Designing a nanobody against copper resistance protein C

A phenylalanine sits in a surface loop of copper resistance protein C from Salinimonas, its ring offering a binder something large and nonpolar to fold around. That loop is our way into the site, and our binder is a nanobody.

The target sequence, possibly one domain of the protein, is: MKYRRLILSASVVLASLTAQPVFSHSQMNLNESQPASNAMLMSAPEKLSLTFSESVRLTNVTLTNKDGKEIDFGFAPAFDKSADFEWKLPALAPDTYKVSYVVMSDDGHKMTGKYSFMVH

The starting nanobody is: QVQLQQSGGGLVQAGGSLRLSCAASGRTSSIGAVGWFRQAPGKEREFVGGINLVLDRTTYADSVRGRFTISRDDAKATVYLQMNSLKPEDTAVYYCATLVLRRRGGGSILEVIWGQGTQVTVSS

Predicted complex (target, then binder):
């Protein structure tokens, strides 16, 4: 009588291809802004716009000069959801400006982003 | 400061209606928006809908669009969630929330203020 041997292949070791953790928490996906991040403008921009890769709940946007003074452009905190947002700007003096924004996830968590531009 | 007091809710049969209230007190002039969230047992909290009080604009989650309506009464500093055509899946604790800016040195910090929560139970 011959015994059959079952040989278990070690091929499972090669299935160690990178198992990436799949976390679907939204990343802030600002695709585009006007003025663009790090733009150096020769004249004051007429609008501020943010374009995201998907609809986001943009709850806050602030615009500050290099001294930290907030510029009022008619934004108020809200739960509005869109991929595209824009506001008319007041006349901006030559300065460096920082845009800071807050996106809220559907569970109420906040995520922030920021960028700068310059006006000559 | 701002405080939110919720009322309404309770038990209702499927297909029924309820109206939730979210009444603000304190510095109510600082309120520019109200959102509604809900949390069902064993699930993460989810956005239901909101109102931009500055622009008078509402937005809704897809799961409730056409069934729920948000309205306001500025004299009472109150926002309402009218819930129609209720389903067992709408069973949850409902929360209202508002957004308040607080100044901190060189900028503003966004604070979320939550109401205490209101149970809604929809029986089949």
């Amino acid at each position: 009588m011959k015994y059959r041997r079952l040989i278990l292949s070690a091929s499972v070791v090669l299935a160690s291809l990178t198992a990436q953790p799949v976390f679907s928490h939204s990343q802030m996906n600002l695709n585009e802004s006007q003025p663009a991040s790090n733009a150096m403008l020769m004249s004051a921009p007429e609008k501020l716009s943010l374009t995201f890769s998907e609809s986001v709940r943009l709850t806050n946007v602030t615009l500050t000069n290099k001294d930290g003074k907030e510029i009022d452009f008619g934004f108020a905190p809200a739960f509005d959801k869109s991929a595209d947002f824009e506001w008319k700007l007041p006349a901006l003096a030559p300065d460096t400006y920082k845009v800071s924004y807050v996106v809220m996830s559907d569970d109420g968590h906040k995520m922030t982003g920021k960028y700068s531009f310059m006006v000559h | 400061q701002v405080q939110l007091q919720q009322s309404g809710g309770g038990l209702v049969q499927a297909g029924g209606s309820l109206r939730l209230s979210c009444a603000a007190s304190g510095r109510t002039s600082s309120i520019g928006a109200v959102g509604w969230f809900r949390q069902a047992p064993g699930k993460e909290r989810e956005f239901v809908g909101g109102i931009n009080l500055v622009l008078d604009r509402t937005t809704y989650a897809d799961s409730v669009r056409g069934r729920f309506t948000i309205s306001r009464d500025d004299a009472k500093a109150t926002v309402y969630l009218q819930m129609n055509s209720l389903k067992p899946e709408d069973t949850a604790v409902y929360y209202c929330a508002t957004l308040v800016l607080r100044r901190r040195g060189g900028g503003s910090i966004l604070e979320v203020i939550w109401g205490q929560g209101t149970q809604v139970t929809v029986s089949s």

All the structures and binding outcomes here come from computation, and none has been measured. Numbering runs sequentially along each chain and follows no antibody scheme.

Our phenylalanine is the target's Phe79, and the nanobody surrounds it with Ala33, Phe37, Phe47 and Leu99. CDR3 also reaches the target's Pro77, Glu70 and Met104, while the framework meets the target's Asp106 and Asp107. Every edit is made in the nanobody and compared with the baseline, the best design so far.

1. We begin in CDR3 with Ser108 to Thr, and computed binding goes down. Serine hydrogen-bonds to the target's Glu70 through its side chain and through the backbone, whereas threonine keeps only the side-chain bond. Its added methyl may sit awkwardly among its present neighbours. We keep the starting design.

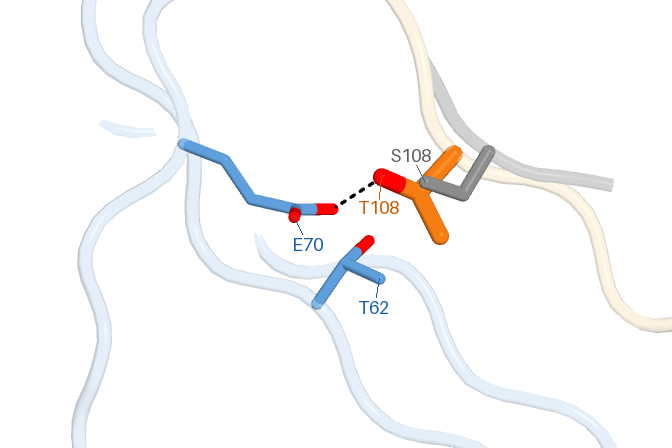
Ser108 to Thr near the target's Thr62 and Glu70, with the old side chain gray, the new one orange and target residues blue. Throughout, dashed lines are the polar contacts of just the one model drawn; the text follows the consensus of the predictions, so the two can differ.

2. Arg103 to Lys, also in CDR3, has a negative predicted effect. Arginine only grazes the target's Glu70, and lysine makes no lasting contact. The charge is the same, so arginine's longer reach may matter, though so faint a contact is thin evidence. Arginine stays.

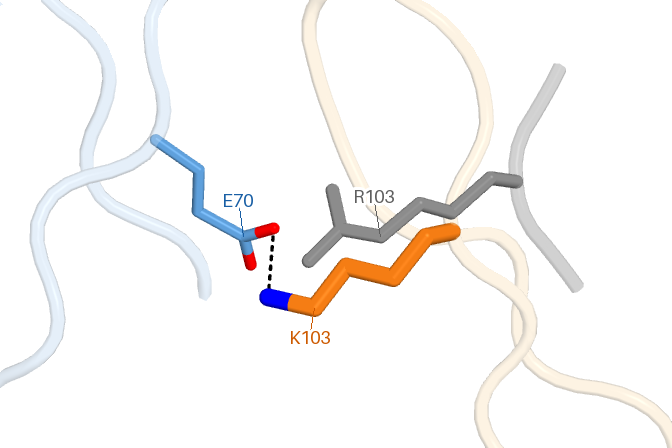
Arg103 to Lys, with the target's Glu70.

3. This design combines Val54 to Ile in CDR2 with Ser108 to Thr and Glu111 to Asp in CDR3. The modelled interaction gets weaker, and its geometry becomes uncertain. In the baseline, Val54 has no regular partner, Ser108 bonds to the target's Glu70, and Glu111 brushes the target's Lys110. Without reliable new contacts we cannot divide the blame, and all three edits are dropped.

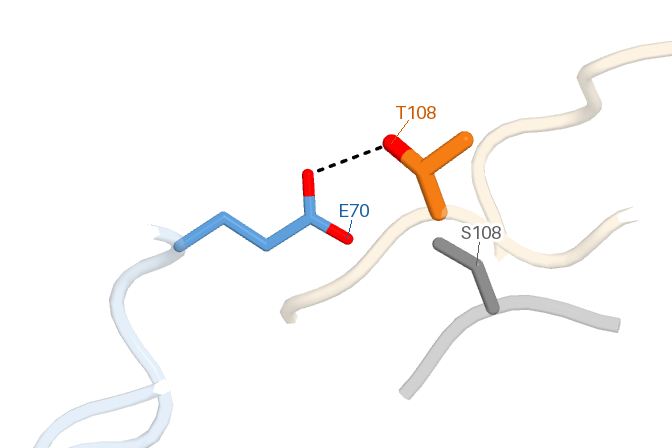
Ser108 to Thr, with the target's Glu70.

4. Now take Asn52 to His in CDR2, with Leu99 to Trp and Leu110 to Tyr in CDR3. Computed binding falls sharply, and the nanobody cannot be placed reliably. Asn52 was hydrogen-bonded to the target's Asp80, and the leucines lay against the target's Thr59 and Pro77. Large rings might crowd that shared surface, but no edit is isolated here. None is kept.

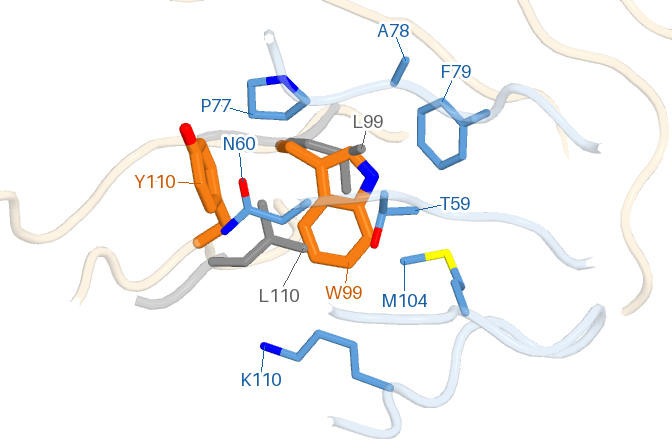
Leu110 to Tyr and Leu99 to Trp, laid onto the earlier design's pose, with the target's Thr59, Asn60, Pro77 and Phe79.

5. Val34 to Trp in CDR1, joined by Leu99 to Val and Val112 to Phe in CDR3, is predicted to be very harmful. No dependable complex emerges. Val34 only skimmed the target's Phe79, Leu99 rested against it, and Val112 met the target's Met104 and Lys110. Either crowding or a gap left by the smaller valine could be responsible. The baseline stands.

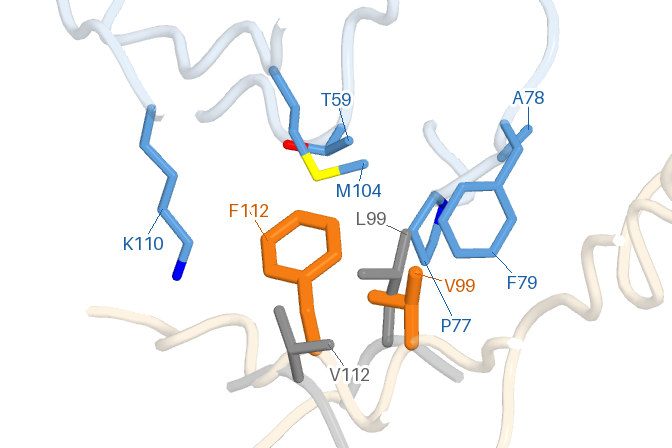
Leu99 to Val and Val112 to Phe, with the target's Pro77, Phe79, Met104 and Lys110.

6. Val112 to Leu, on its own, is expected to reduce affinity greatly. Valine fits against the target's Met104 and Lys110, both on strands, while leucine leaves the binding mode unresolved. Since both side chains are nonpolar, I infer that shape matters: valine is shorter and branches closer to the backbone. We retain it.

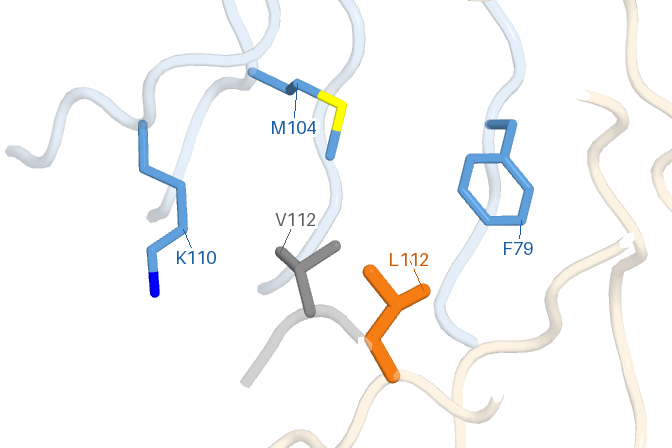
Val112 to Leu, with the target's Phe79, Met104 and Lys110.

7. In CDR2 we try Asn52 to Gln, and the modelled interaction gets stronger. Asparagine bonded to the target's Asp80. Glutamine instead hydrogen-bonds to the backbone of the target's Pro77 and leans on Ala78 beside it. The extra methylene plausibly brings the amide within reach of the loop's main chain while adding packing. This design becomes the baseline.

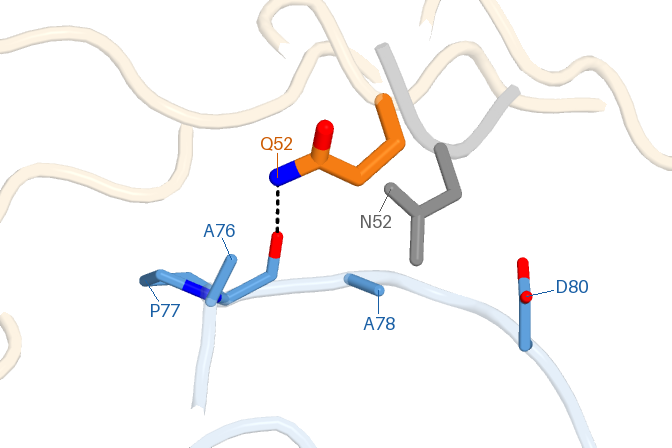
Asn52 to Gln, with the target's Ala76, Pro77, Ala78 and Asp80.

8. With Gly107 to Thr in CDR3, the predicted effect is strongly negative. Either residue makes only glancing contact with the target's Gly68 and Glu70, so the contacts do not explain the result. Perhaps the loop needs a backbone shape that glycine adopts easily and threonine resists. Glycine remains.

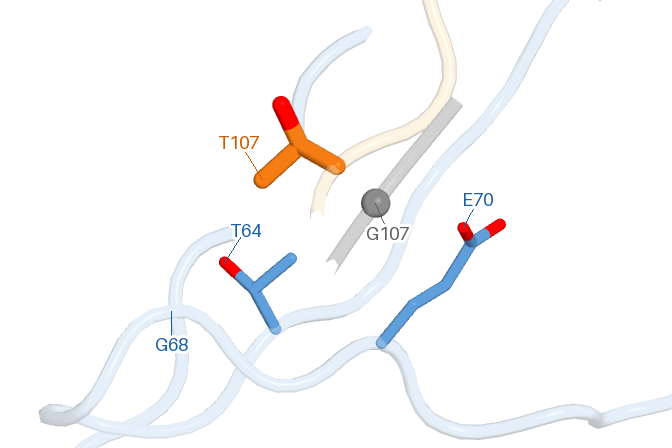
Gly107 to Thr, with the target's Thr64, Gly68 and Glu70.

9. Three CDR3 edits come together: Leu99 to Phe, Ser108 to Lys and Leu110 to Asn. Computed binding drops. Phe99 keeps leucine's partners, and Asn110 adds hydrogen bonds to the target's Thr59 and Asn60, but Lys108 gives up serine's bonds to the target's Glu70 despite its complementary charge. Elsewhere, the nanobody's Ala97 gains contact with the target's Phe79, while its Phe47 loses a backbone bond to the target's Asp106. The losses apparently outweigh the gains, and we discard the set.

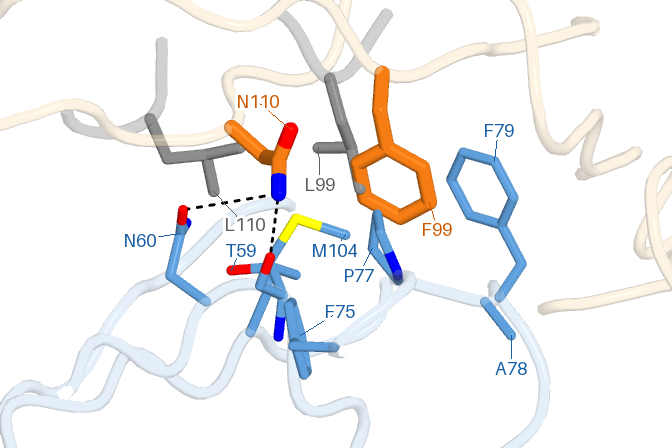
Leu99 to Phe and Leu110 to Asn, with the target's Thr59, Asn60, Pro77 and Phe79.

10. Val34 to Ile, in CDR1, is predicted to be harmful. Both residues stay at the fringe of the target's Phe79, so the extra carbon buys no packing. The interface offers no explanation, and the cost may lie within the nanobody itself. We stay with valine.

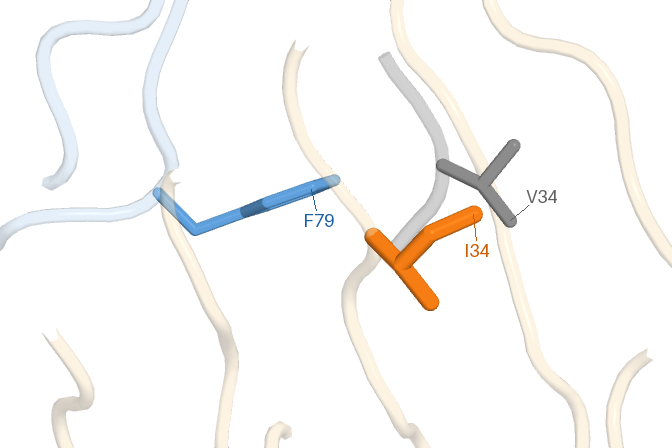
Val34 to Ile, with the target's Phe79.

11. We return to Ser108 to Thr, now with Gln52 in place, and the modelled interaction gets weaker. This time the backbone and side-chain bonds to the target's Glu70 both survive. A lost bond therefore cannot be the whole story of the first design, and the contacts leave this decline unexplained. Serine stays in the baseline.

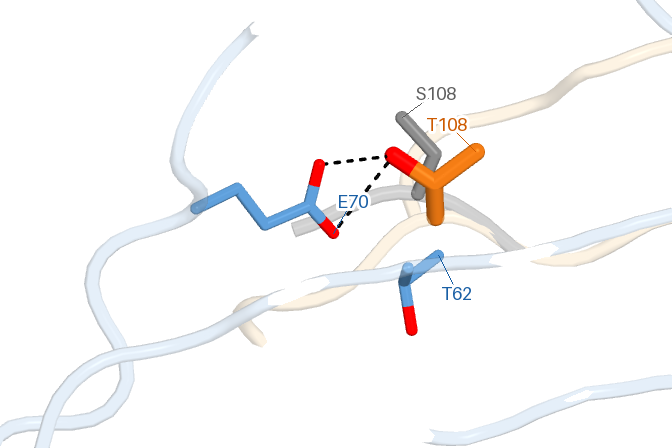
Ser108 to Thr, with the target's Thr62 and Glu70.

12. Val112 to Leu also returns on the Gln52 baseline, and computed binding goes down steeply. Leucine touches the target's Met104 just as valine does, but the framework's Phe47 loses its packing against the target's Asp106. The longer side chain may nudge the surfaces out of register, which would also fit design 6. Valine is kept.

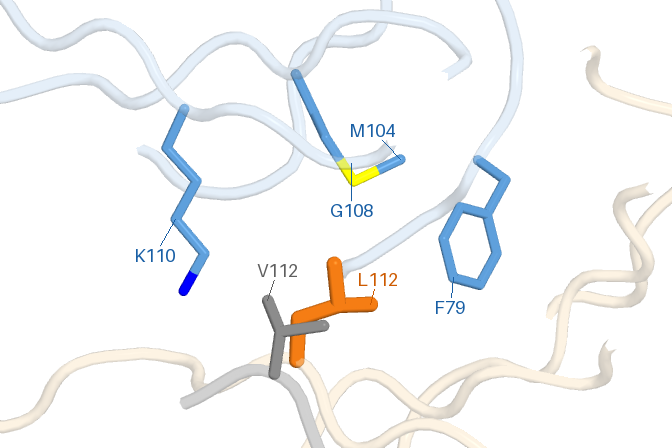
Val112 to Leu, with the target's Phe79, Met104, Gly108 and Lys110.

13. For Leu99 to Asp, the predicted effect is severely negative, with no trustworthy placement. Leucine nestles among the target's Thr59, Pro77, Ala78 and Phe79. A carboxylate in that largely nonpolar spot would probably shed water without finding a compensating charge. Leucine holds its place.

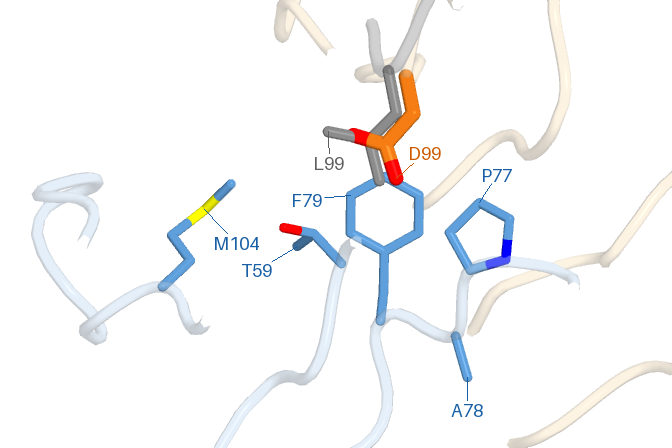
Leu99 to Asp, with the target's Thr59, Pro77, Ala78, Phe79 and Met104.

14. Here we edit consecutive CDR3 residues: Ser108 to Thr, Ile109 to Thr and Leu110 to Val. The combination is expected to enhance affinity. Thr108 keeps the bonds to the target's Glu70 and adds a backbone bond to its Asn60, which Thr109 lightly touches where isoleucine had no partner. Val110 leaves the target's Thr59 but still rests on Asn60 and Pro77.

Farther off, the nanobody's Ala97 meets the target's Phe79, and its Glu44 no longer sits near the like charge of the target's Asp107, though its Arg45 and Phe47 give up some contact. Since Thr108 alone lowered computed binding, its new neighbours seem to matter, but no single edit can take the credit. All three enter the baseline.

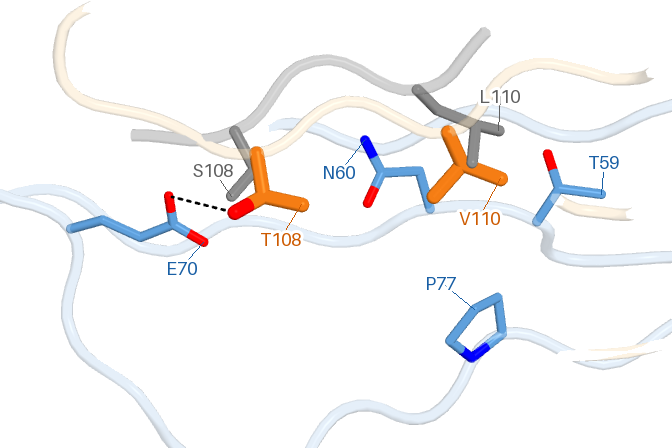
Leu110 to Val and Ser108 to Thr, with the target's Thr59, Asn60, Glu70 and Pro77.

15. Ala97 to Trp, at the base of CDR3, is predicted to be highly harmful, and the docking becomes unreliable. Alanine's methyl already touches the target's Phe79. An indole probably demands space that the target's ring occupies, so we keep alanine.

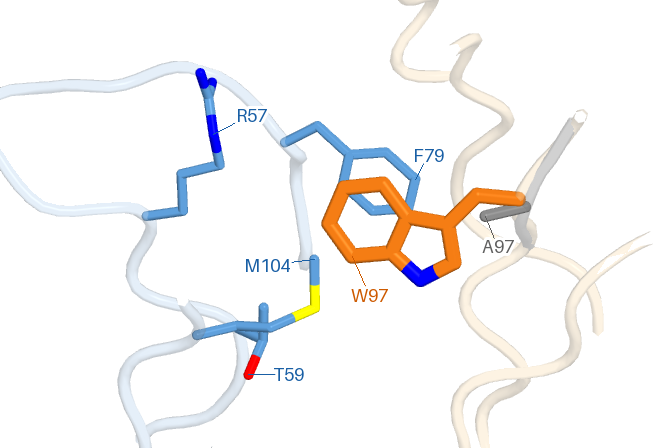
Ala97 to Trp, laid onto the earlier design's pose, with the target's Arg57, Thr59, Phe79 and Met104.

16. With Ala33 to Trp in CDR1, the modelled interaction gets much weaker and no convincing arrangement appears. This alanine also lies against the target's Phe79, and crowding is again the likely cause. The baseline is unchanged.

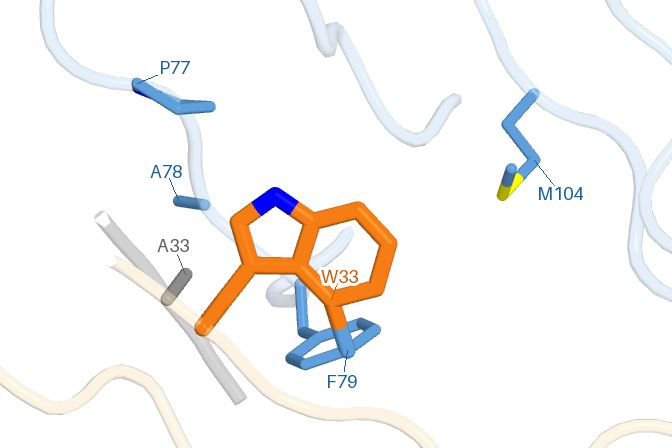
Ala33 to Trp, with the target's Pro77, Ala78, Phe79 and Met104.

The best overall is design 14, carrying Asn52 to Gln, Ser108 to Thr, Ile109 to Thr and Leu110 to Val. It is predicted to bind far better than the start, with a confidently modelled interface.

Its sequence is: QVQLQQSGGGLVQAGGSLRLSCAASGRTSSIGAVGWFRQAPGKEREFVGGIQLVLDRTTYADSVRGRFTISRDDAKATVYLQMNSLKPEDTAVYYCATLVLRRRGGGTTVEVIWGQGTQVTVSS

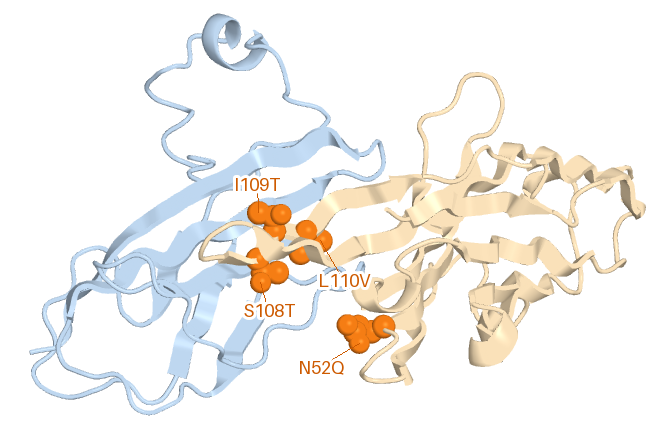
The whole final complex, with the target pale blue, the nanobody pale orange and side chains that differ from the start as orange spheres.

So what does this target want? The predictions favor a snug nonpolar pocket for its Phe79, built from the nanobody's small Ala33 and Ala97, aromatic Phe37 and Phe47, and Leu99. They favor aliphatic cover for the target's Pro77, from Leu99, Leu101 and Val110, and a compact Val112 against the target's Met104.

Around that core, the favored design makes polar contacts. Its Gln52 reaches the backbone of the target's Pro77, and its Arg57 forms a salt bridge with the target's Asp80, although that pair was never tested by an edit. Its Thr108 bonds to the target's Glu70 and Asn60, and is favored only in company with Thr109 and Val110.

The predictions argue against tryptophan at nanobody positions 33 and 97, a negative charge at 99, larger side chains at 34 and 112, and giving up Arg103 or Gly107. At this site they favor fit over bulk.